Interviewer: The target is a DUF4440 domain-containing protein from Roseovarius, with this sequence: MADSVTDAIEARSLEFEAAFNAGDSAAVATLYAPDAAILPPGVTRIDGREKIAAFWAGAIESGLADLDLIAAEVIATGDSALDVGTLTLSAPGENGERVVVAAKYVVHWIQIDGIWHLHRDIWNLGQ

The starting minibinder is: DEEEEDFDDFFEALRKLKEKLKDAGDDDAWEAVKELIESLGLSPEMKEQVEKILERVAEKAKDDDIPFYELIVAVLFAIAIVLRARRQQSQ

Here is the predicted structure of the unmutated complex.
Amino acid sequence: MADSVTDAIEARSLEFEAAFNAGDSAAVATLYAPDAAILPPGVTRIDGREKIAAFWAGAIESGLADLDLIAAEVIATGDSALDVGTLTLSAPGENGERVVVAAKYVVHWIQIDGIWHLHRDIWNLGQ
Amino acid sequence: DEEEEDFDDFFEALRKLKEKLKDAGDDDAWEAVKELIESLGLSPEMKEQVEKILERVAEKAKDDDIPFYELIVAVLFAIAIVLRARRQQSQ
Repeated sequence: MADSVTDAIEARSLEFEAAFNAGDSAAVATLYAPDAAILPPGVTRIDGREKIAAFWAGAIESGLADLDLIAAEVIATGDSALDVGTLTLSAPGENGERVVVAAKYVVHWIQIDGIWHLHRDIWNLGQ
Repeated sequence: DEEEEDFDDFFEALRKLKEKLKDAGDDDAWEAVKELIESLGLSPEMKEQVEKILERVAEKAKDDDIPFYELIVAVLFAIAIVLRARRQQSQ
């Protein structure tokens, strides 16, 4: 049922938020499948947990914080699901001020041994 | 249109960095990153913040053998976010 899959994916998204907001890029990477890829805006896709961990480490070290993921739509079939949503995070602004930035994402999730993992993760800035 | 050009300049800088890193040793790689940051036209405050970030990132990369390119891509992505947010605030 879509509701139970949605709940499971939302739980994993909360784990993602918690790991990112704790500054734990290695923990963030474990939420991805071993063969996962991310597609950050404007760059060639980044493959594999090690490189994905490096990307999120760089983002955290640059001061991105306060990640909040909001799933709007989850479409599941078997061990596969598409998750379309939005996010906000804070970034350093002028004079020590924080600014809130919004993005929208699509994540393809796969279930491995009963646990949902991010498999393809694409986002861009804006609402 | 200036916001659009900011991202175009950023992507071009990334392409130049990737080319320099193909043949670079560690010191040359960090020099290439510094040159890229200078090309972005950052305010003095932002340059200082970025330099501190790069110092921490360089230490982490040397100690942990972390994939250098992906780490730097994320730093540049964060800078682009900050630059876009600042332009929106100044409106």

All structures and outcomes here are computed predictions, not measurements.

What does Glu70Gln/Arg86His do to the binder in the first trial?

Designer: It is predicted to be deleterious. In the binder's fourth helix, Glu70 rests against target Ile46 and Lys51, and Arg86 against target Glu94. Both mutations remove a charge near an opposite one, which may explain the loss, but the variant cannot be placed reliably on the target. The starting design remains the running best.

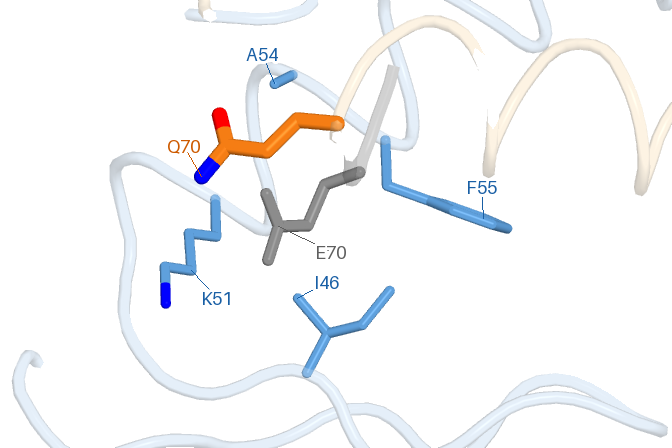
Glu70Gln, with the old side chain in gray, the new one in orange, and target Ile46, Lys51, Ala54 and Phe55 in blue. The close-ups each come from a single predicted structure, whose polar contacts are dashed; the text counts only contacts that most of the models share.

Interviewer: What about Glu70Pro/Ala85Val?

Designer: The pair is predicted to be neutral and is not kept. Pro70 retains target Ile46 and Lys51 and adds Ala54 and Phe55, while Val85 meets target Val99 as alanine does. The extra contact may offset losing the charge and putting proline in a helix.

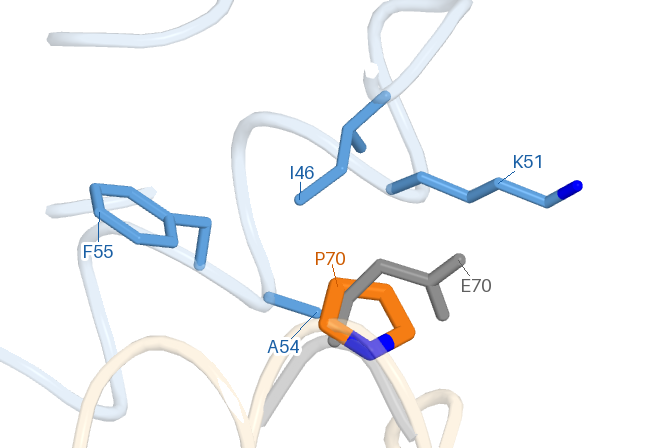
Glu70Pro beside target Ile46, Lys51, Ala54 and Phe55.

Interviewer: How does Leu14Ile/Leu71Asn fare?

Designer: It underperforms in silico. Leu14, in the binder's first helix, only grazes target Val43, whereas Leu71 covers Ala57 and Gly58 on a target helix. Polar asparagine may suit that nonpolar patch poorly, though there is no dependable complex to check this against.

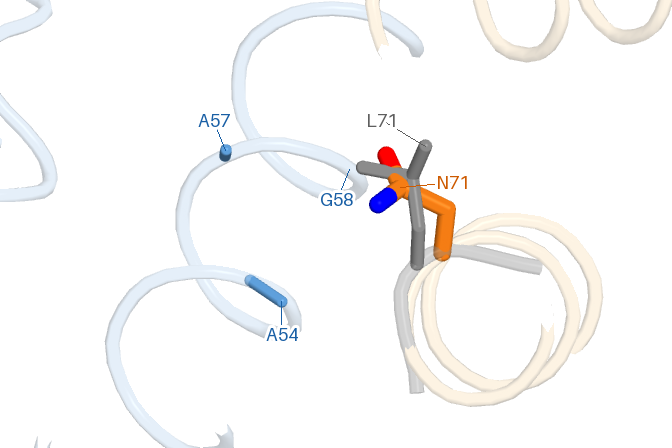
Leu71Asn with target Ala54, Ala57 and Gly58.

Interviewer: And Ala74Gly/Ala80Tyr?

Designer: That brings a large predicted gain and becomes the running best. Ala80 has no lasting target contact, but the longer Tyr80 reaches target Leu125. Ala74 presses against target Phe55, Gly58 and Ala59, which Gly74 only brushes, and binder Leu71 loses target Gly58. The ring may bury more hydrophobic surface while glycine relieves crowding between the helices, but neither mutation can be credited alone.

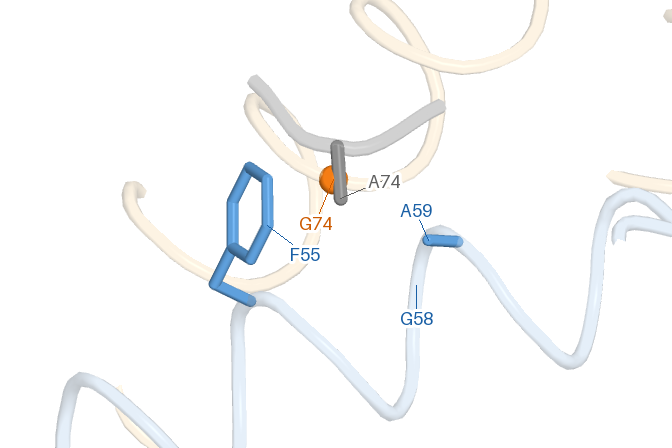
Ala74Gly facing target Phe55, Gly58 and Ala59.

Interviewer: From there, what does Gly74Ser/Tyr80Ile do?

Designer: Predicted affinity is far lower. The variant has no trustworthy placement, so I can only infer why. Serine puts a side chain back opposite target Phe55, Gly58 and Ala59, where room may be scarce, and isoleucine lacks tyrosine's reach toward target Leu125.

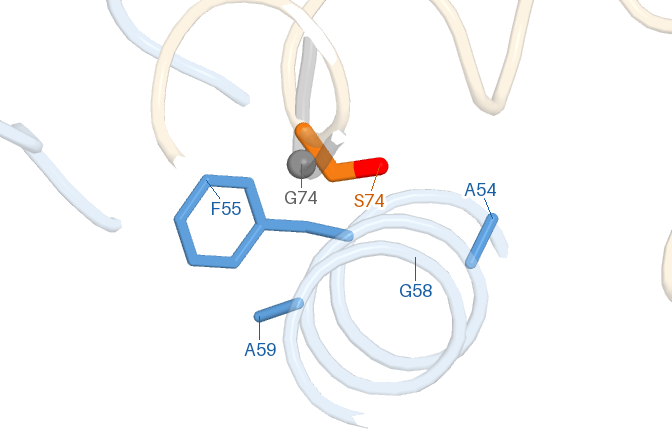
Gly74Ser with target Ala54, Phe55, Gly58 and Ala59.

Interviewer: What happens with Val73Ala/Ala78His?

Designer: The modelled interface improves, making this the running best. Where Ala78 touches only target Leu64, His78 also lies against Ser62 and Pro92, hydrogen bonding to both backbones and to the serine side chain. A ring with polar nitrogens plausibly suits this mixed surface. Ala73 keeps target Phe55 but gives up Val43. Elsewhere, binder Ser43 and Met46 gain target Glu94, while binder Ile81 leaves target Leu125. Both mutations carry forward, their separate contributions unknown.

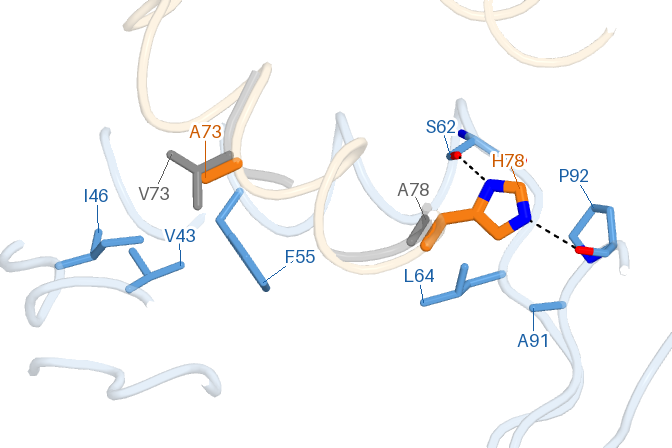
Val73Ala/Ala78His among target Val43, Phe55, Ser62, Leu64 and Pro92.

Interviewer: How about Ser43Thr/Glu70Ala?

Designer: It gives a predicted loss. Ser43, in a binder loop, hydrogen bonds to target Glu94, whereas Thr43 holds no stable contact. Binder Gln49 also loses its bond to that glutamate's backbone. Ala70 still meets target Ile46 and Lys51 but has no charge to complement the lysine, so either mutation could be responsible.

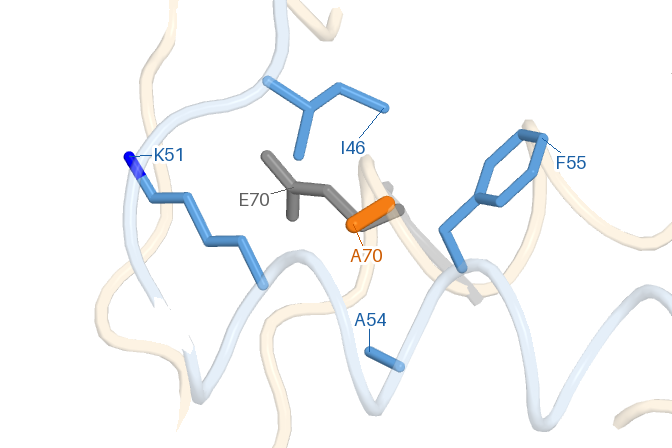
Glu70Ala beside target Ile46, Lys51, Ala54 and Phe55.

Interviewer: And Glu5Ser/Glu70Ala?

Designer: The modelled interface deteriorates sharply. Binder position 5 makes no consistent contact either way, and Ala70 keeps target Lys51 but loses Ile46. Hydrogen bonds from binder Ser43 and Gln49 to the target loop at Gly93 and Glu94 disappear. New contacts from binder Leu14 to target Gly42 and binder Lys18 to target Thr44 apparently fail to compensate.

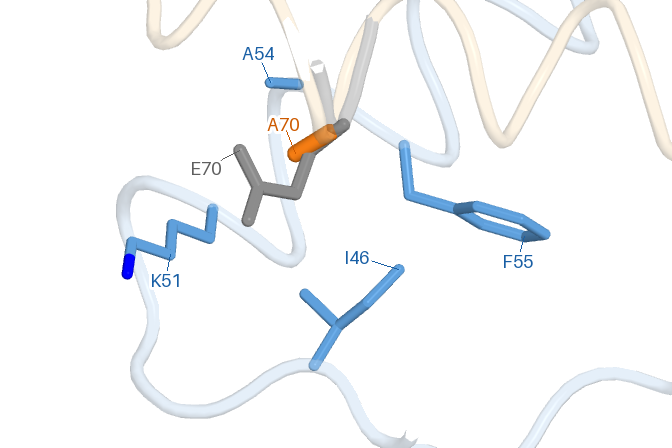
Glu70Ala with target Ile46, Lys51, Ala54 and Phe55 around it.

Interviewer: What comes of Gln49Tyr/Glu70Ala?

Designer: It underperforms the running best in silico. Gln49, in the binder's third helix, bonds to the backbone of target Gly93 and Glu94. Tyr49 instead bonds to the backbone of target Ser62 and leans on Ser62 and Pro92, while Ala70 retains target Ile46 and Lys51. The cost could lie in the traded bonds or the missing charge.

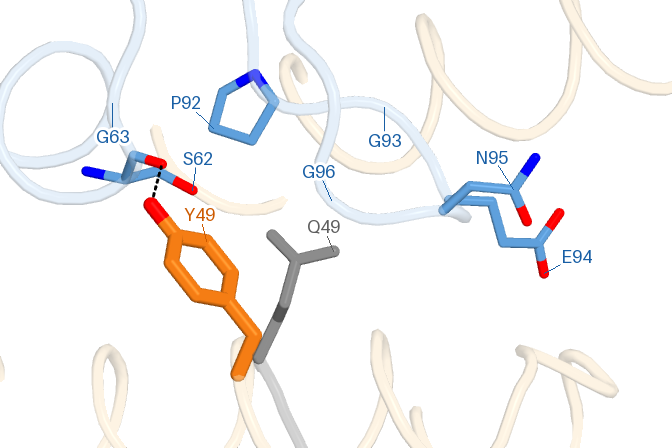
Gln49Tyr near target Ser62, Pro92, Gly93 and Glu94.

Interviewer: What is the result for Arg15Gln/Ser43Thr?

Designer: Predicted affinity is lower. Binder position 15 has no regular partner before or after. Thr43 touches target Glu94 without serine's hydrogen bond, and binder Gln49 again loses its bond to that residue's backbone. Threonine's extra methyl may disturb the local geometry, although neither trial containing it isolates it.

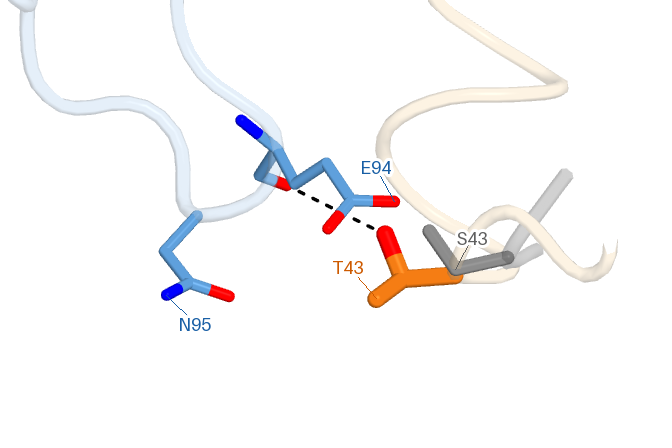
Ser43Thr next to target Glu94 and Asn95.

Interviewer: And Ile66Glu/Arg84Ile?

Designer: That pair is predicted to be deleterious. Ile66, in a binder loop, sits against target Ala54, which Glu66 hardly reaches. Ile84 preserves Arg84's contact with target Leu125, but its side chain cannot hydrogen bond to the backbone there. Both positions seem to give up useful chemistry.

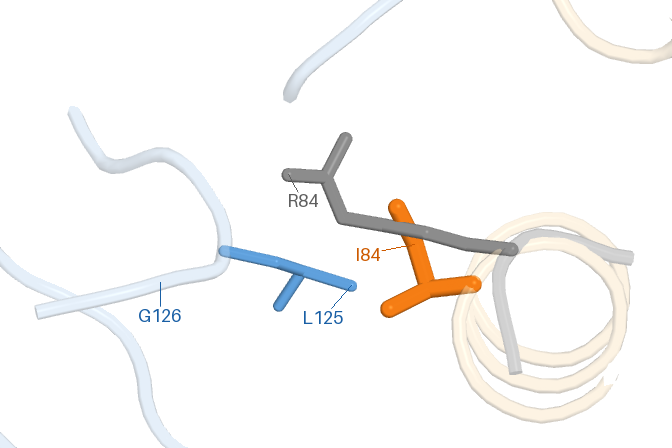
Arg84Ile beside target Leu125 and Gly126.

Interviewer: How does Gln49Tyr/His78Ala compare?

Designer: Predicted affinity is about unchanged, so the running best stays. Ala78 touches target Ala59 and Leu64 but lacks histidine's hydrogen bonds. Tyr49 trades target Gly93 and Glu94 for contact with Pro92 and a bond to the Ser62 backbone. Those are partners of binder His78, so tyrosine may be standing in for it.

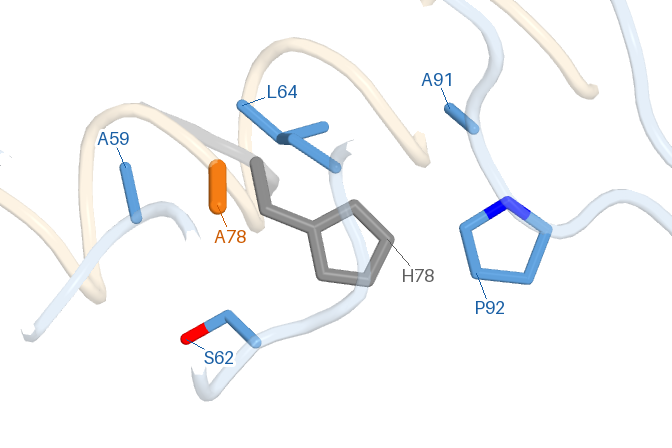
His78Ala with target Ala59, Ser62, Leu64, Ala91 and Pro92.

Interviewer: What about Glu45Asp/Glu70Ala?

Designer: The result is a predicted loss. Binder Glu45 skims target Glu94 and Asn95, and the shorter aspartate skims only Glu94. Ala70 keeps target Ile46 and Lys51, while binder Gln49 loses its bond to target Glu94. Every trial with Glu70Ala underperforms in silico, which casts suspicion on it, though it never appears alone.

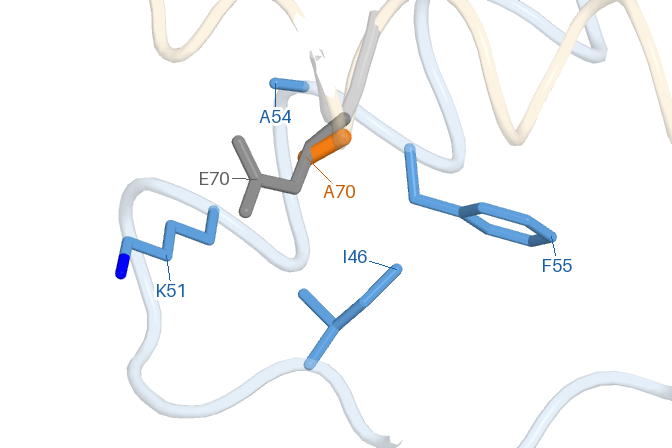
Glu70Ala opposite target Ile46, Lys51, Ala54 and Phe55.

Interviewer: What does Ile53Val/His78Phe do?

Designer: The modelled interface deteriorates. Val53 touches target Ser62 just as isoleucine does. Phe78 fits against target Ser62, Gly63, Leu64 and Pro92 but cannot make histidine's hydrogen bonds, and binder Gln49 loses its bonds to the target loop. This suggests that ring bulk alone is not enough here.

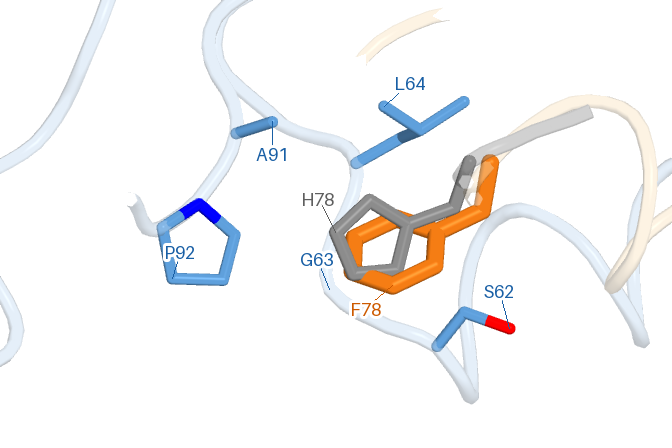
His78Phe among target Ser62, Gly63, Leu64, Ala91 and Pro92.

Interviewer: And His78Ile/Ile81Gln?

Designer: It is predicted to be strongly deleterious. No reliable binding arrangement emerges, so the new contacts are unknown. Isoleucine cannot supply His78's hydrogen bonds, and glutamine puts a polar amide where Ile81 nestles among target Leu64, Ala91 and Val101. Either could be a mismatch.

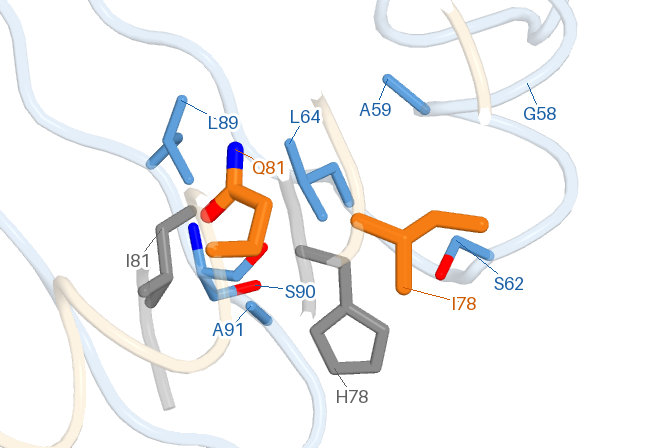
His78Ile/Ile81Gln, overlaid on the earlier design's pose, with target Ser62, Leu64, Leu89 and Ala91.

Interviewer: How does Leu71Lys/Tyr80Arg fare?

Designer: It underperforms by a wide margin in silico. Lys71 exchanges leucine's contact with target Ala57 for a salt bridge to Glu61. Arg80 only grazes target Pro41 and Leu125, which Tyr80 covers, and binder Ser43 and Gln49 lose hydrogen bonds to the target loop. The salt bridge seems insufficient to repay those losses.

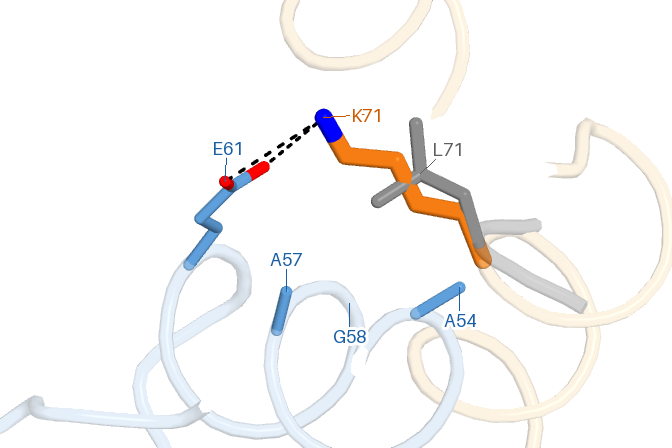
Leu71Lys with target Ala54, Ala57, Gly58 and Glu61.

Interviewer: What happens with Glu45Tyr/Val82Glu?

Designer: There is a large predicted loss. Tyr45 makes fuller contact than glutamate with target Glu94 and Asn95, and bonds to the Gly96 backbone. But replacing Val82, which rests on target Gly93 and Glu94, brings a negative charge close to that glutamate. Repulsion is a plausible cause, and binder Ser43, Met46 and Gln49 all lose contacts with the same loop.

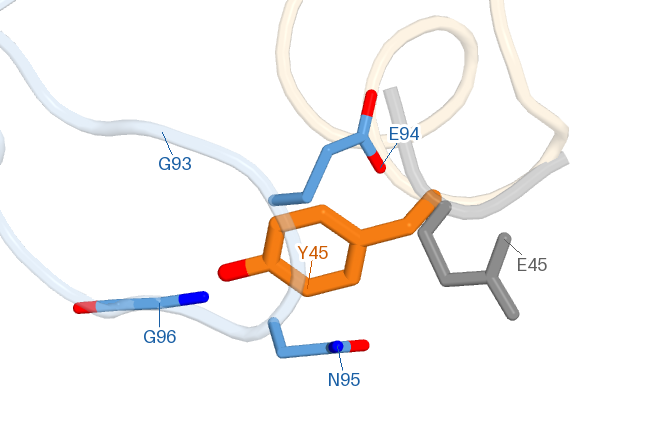
Glu45Tyr alongside target Gly93, Glu94, Asn95 and Gly96.

Interviewer: And Phe11Gln/Val75Leu?

Designer: Predicted affinity is lower. Gln11 keeps phenylalanine's contact with target Gly42, though it offers less nonpolar surface. Val75 sits against target Gly58 and Ser62, while the larger Leu75 only brushes them and Ala59. Leucine's shape may fit that helix face less well, but the contacts do not settle the cause.

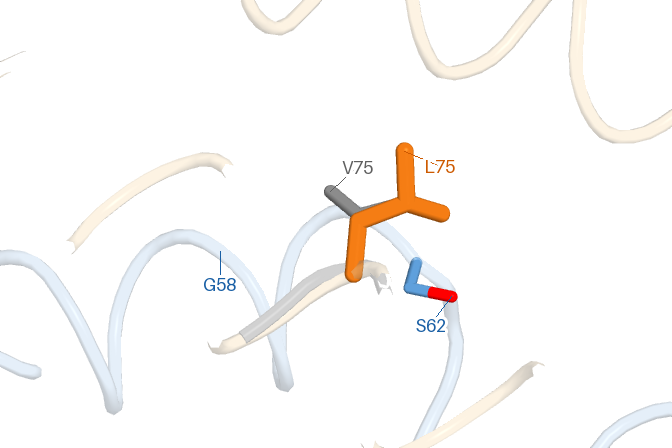
Val75Leu facing target Gly58 and Ser62.

Interviewer: Which design is best overall?

Designer: The one carrying Val73Ala/Ala74Gly/Ala78His/Ala80Tyr, all in the fourth helix. It far outperforms the start in silico, with a confidently modelled interface. Its sequence is: DEEEEDFDDFFEALRKLKEKLKDAGDDDAWEAVKELIESLGLSPEMKEQVEKILERVAEKAKDDDIPFYELIAGVLFHIYIVLRARRQQSQ

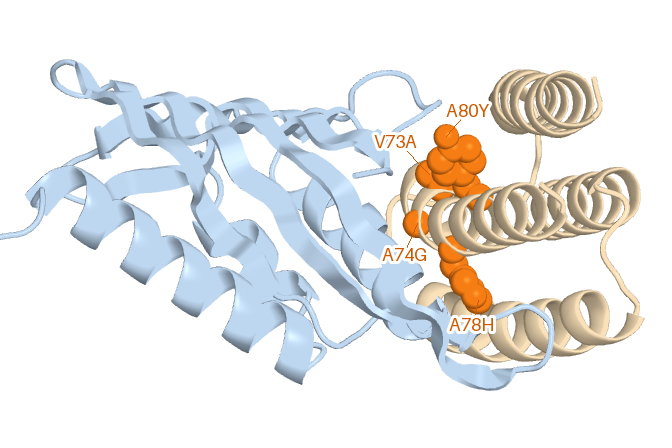
The whole final complex, with the target in pale blue, the binder in pale orange and side chains that differ from the start as orange spheres.

Interviewer: What does this target want from a binder?

Designer: The predictions favor an interface carried by the binder's fourth helix, although paired mutations make each preference an inference. They favor small Ala73 and Gly74 opposite target Phe55, and compact Val75 against target Gly58. Binder Phe77, Tyr80 and Ile81 supply large hydrophobic surfaces for the patch formed by target Pro41, Leu64, Val101, Trp123 and Leu125, while nonpolar binder Ile66 and Leu71 cover target Ala54 and Ala57.

Around that core, they favor hydrogen bonding to target Ser62, from binder His78 or perhaps Tyr49 in its absence. Binder Ser43 and Gln49 bond to the target's Glu94 loop, and binder Arg56 and Arg84 to target Glu61 and Leu125 respectively. Near target Lys51, glutamate suits binder position 70, and proline appears tolerated.

The changes to avoid, on these predictions, are a negative charge at binder position 82, polar replacements at 66, 71 or 81, threonine at 43, alanine at 70, and giving up the combination of Gly74 and Tyr80.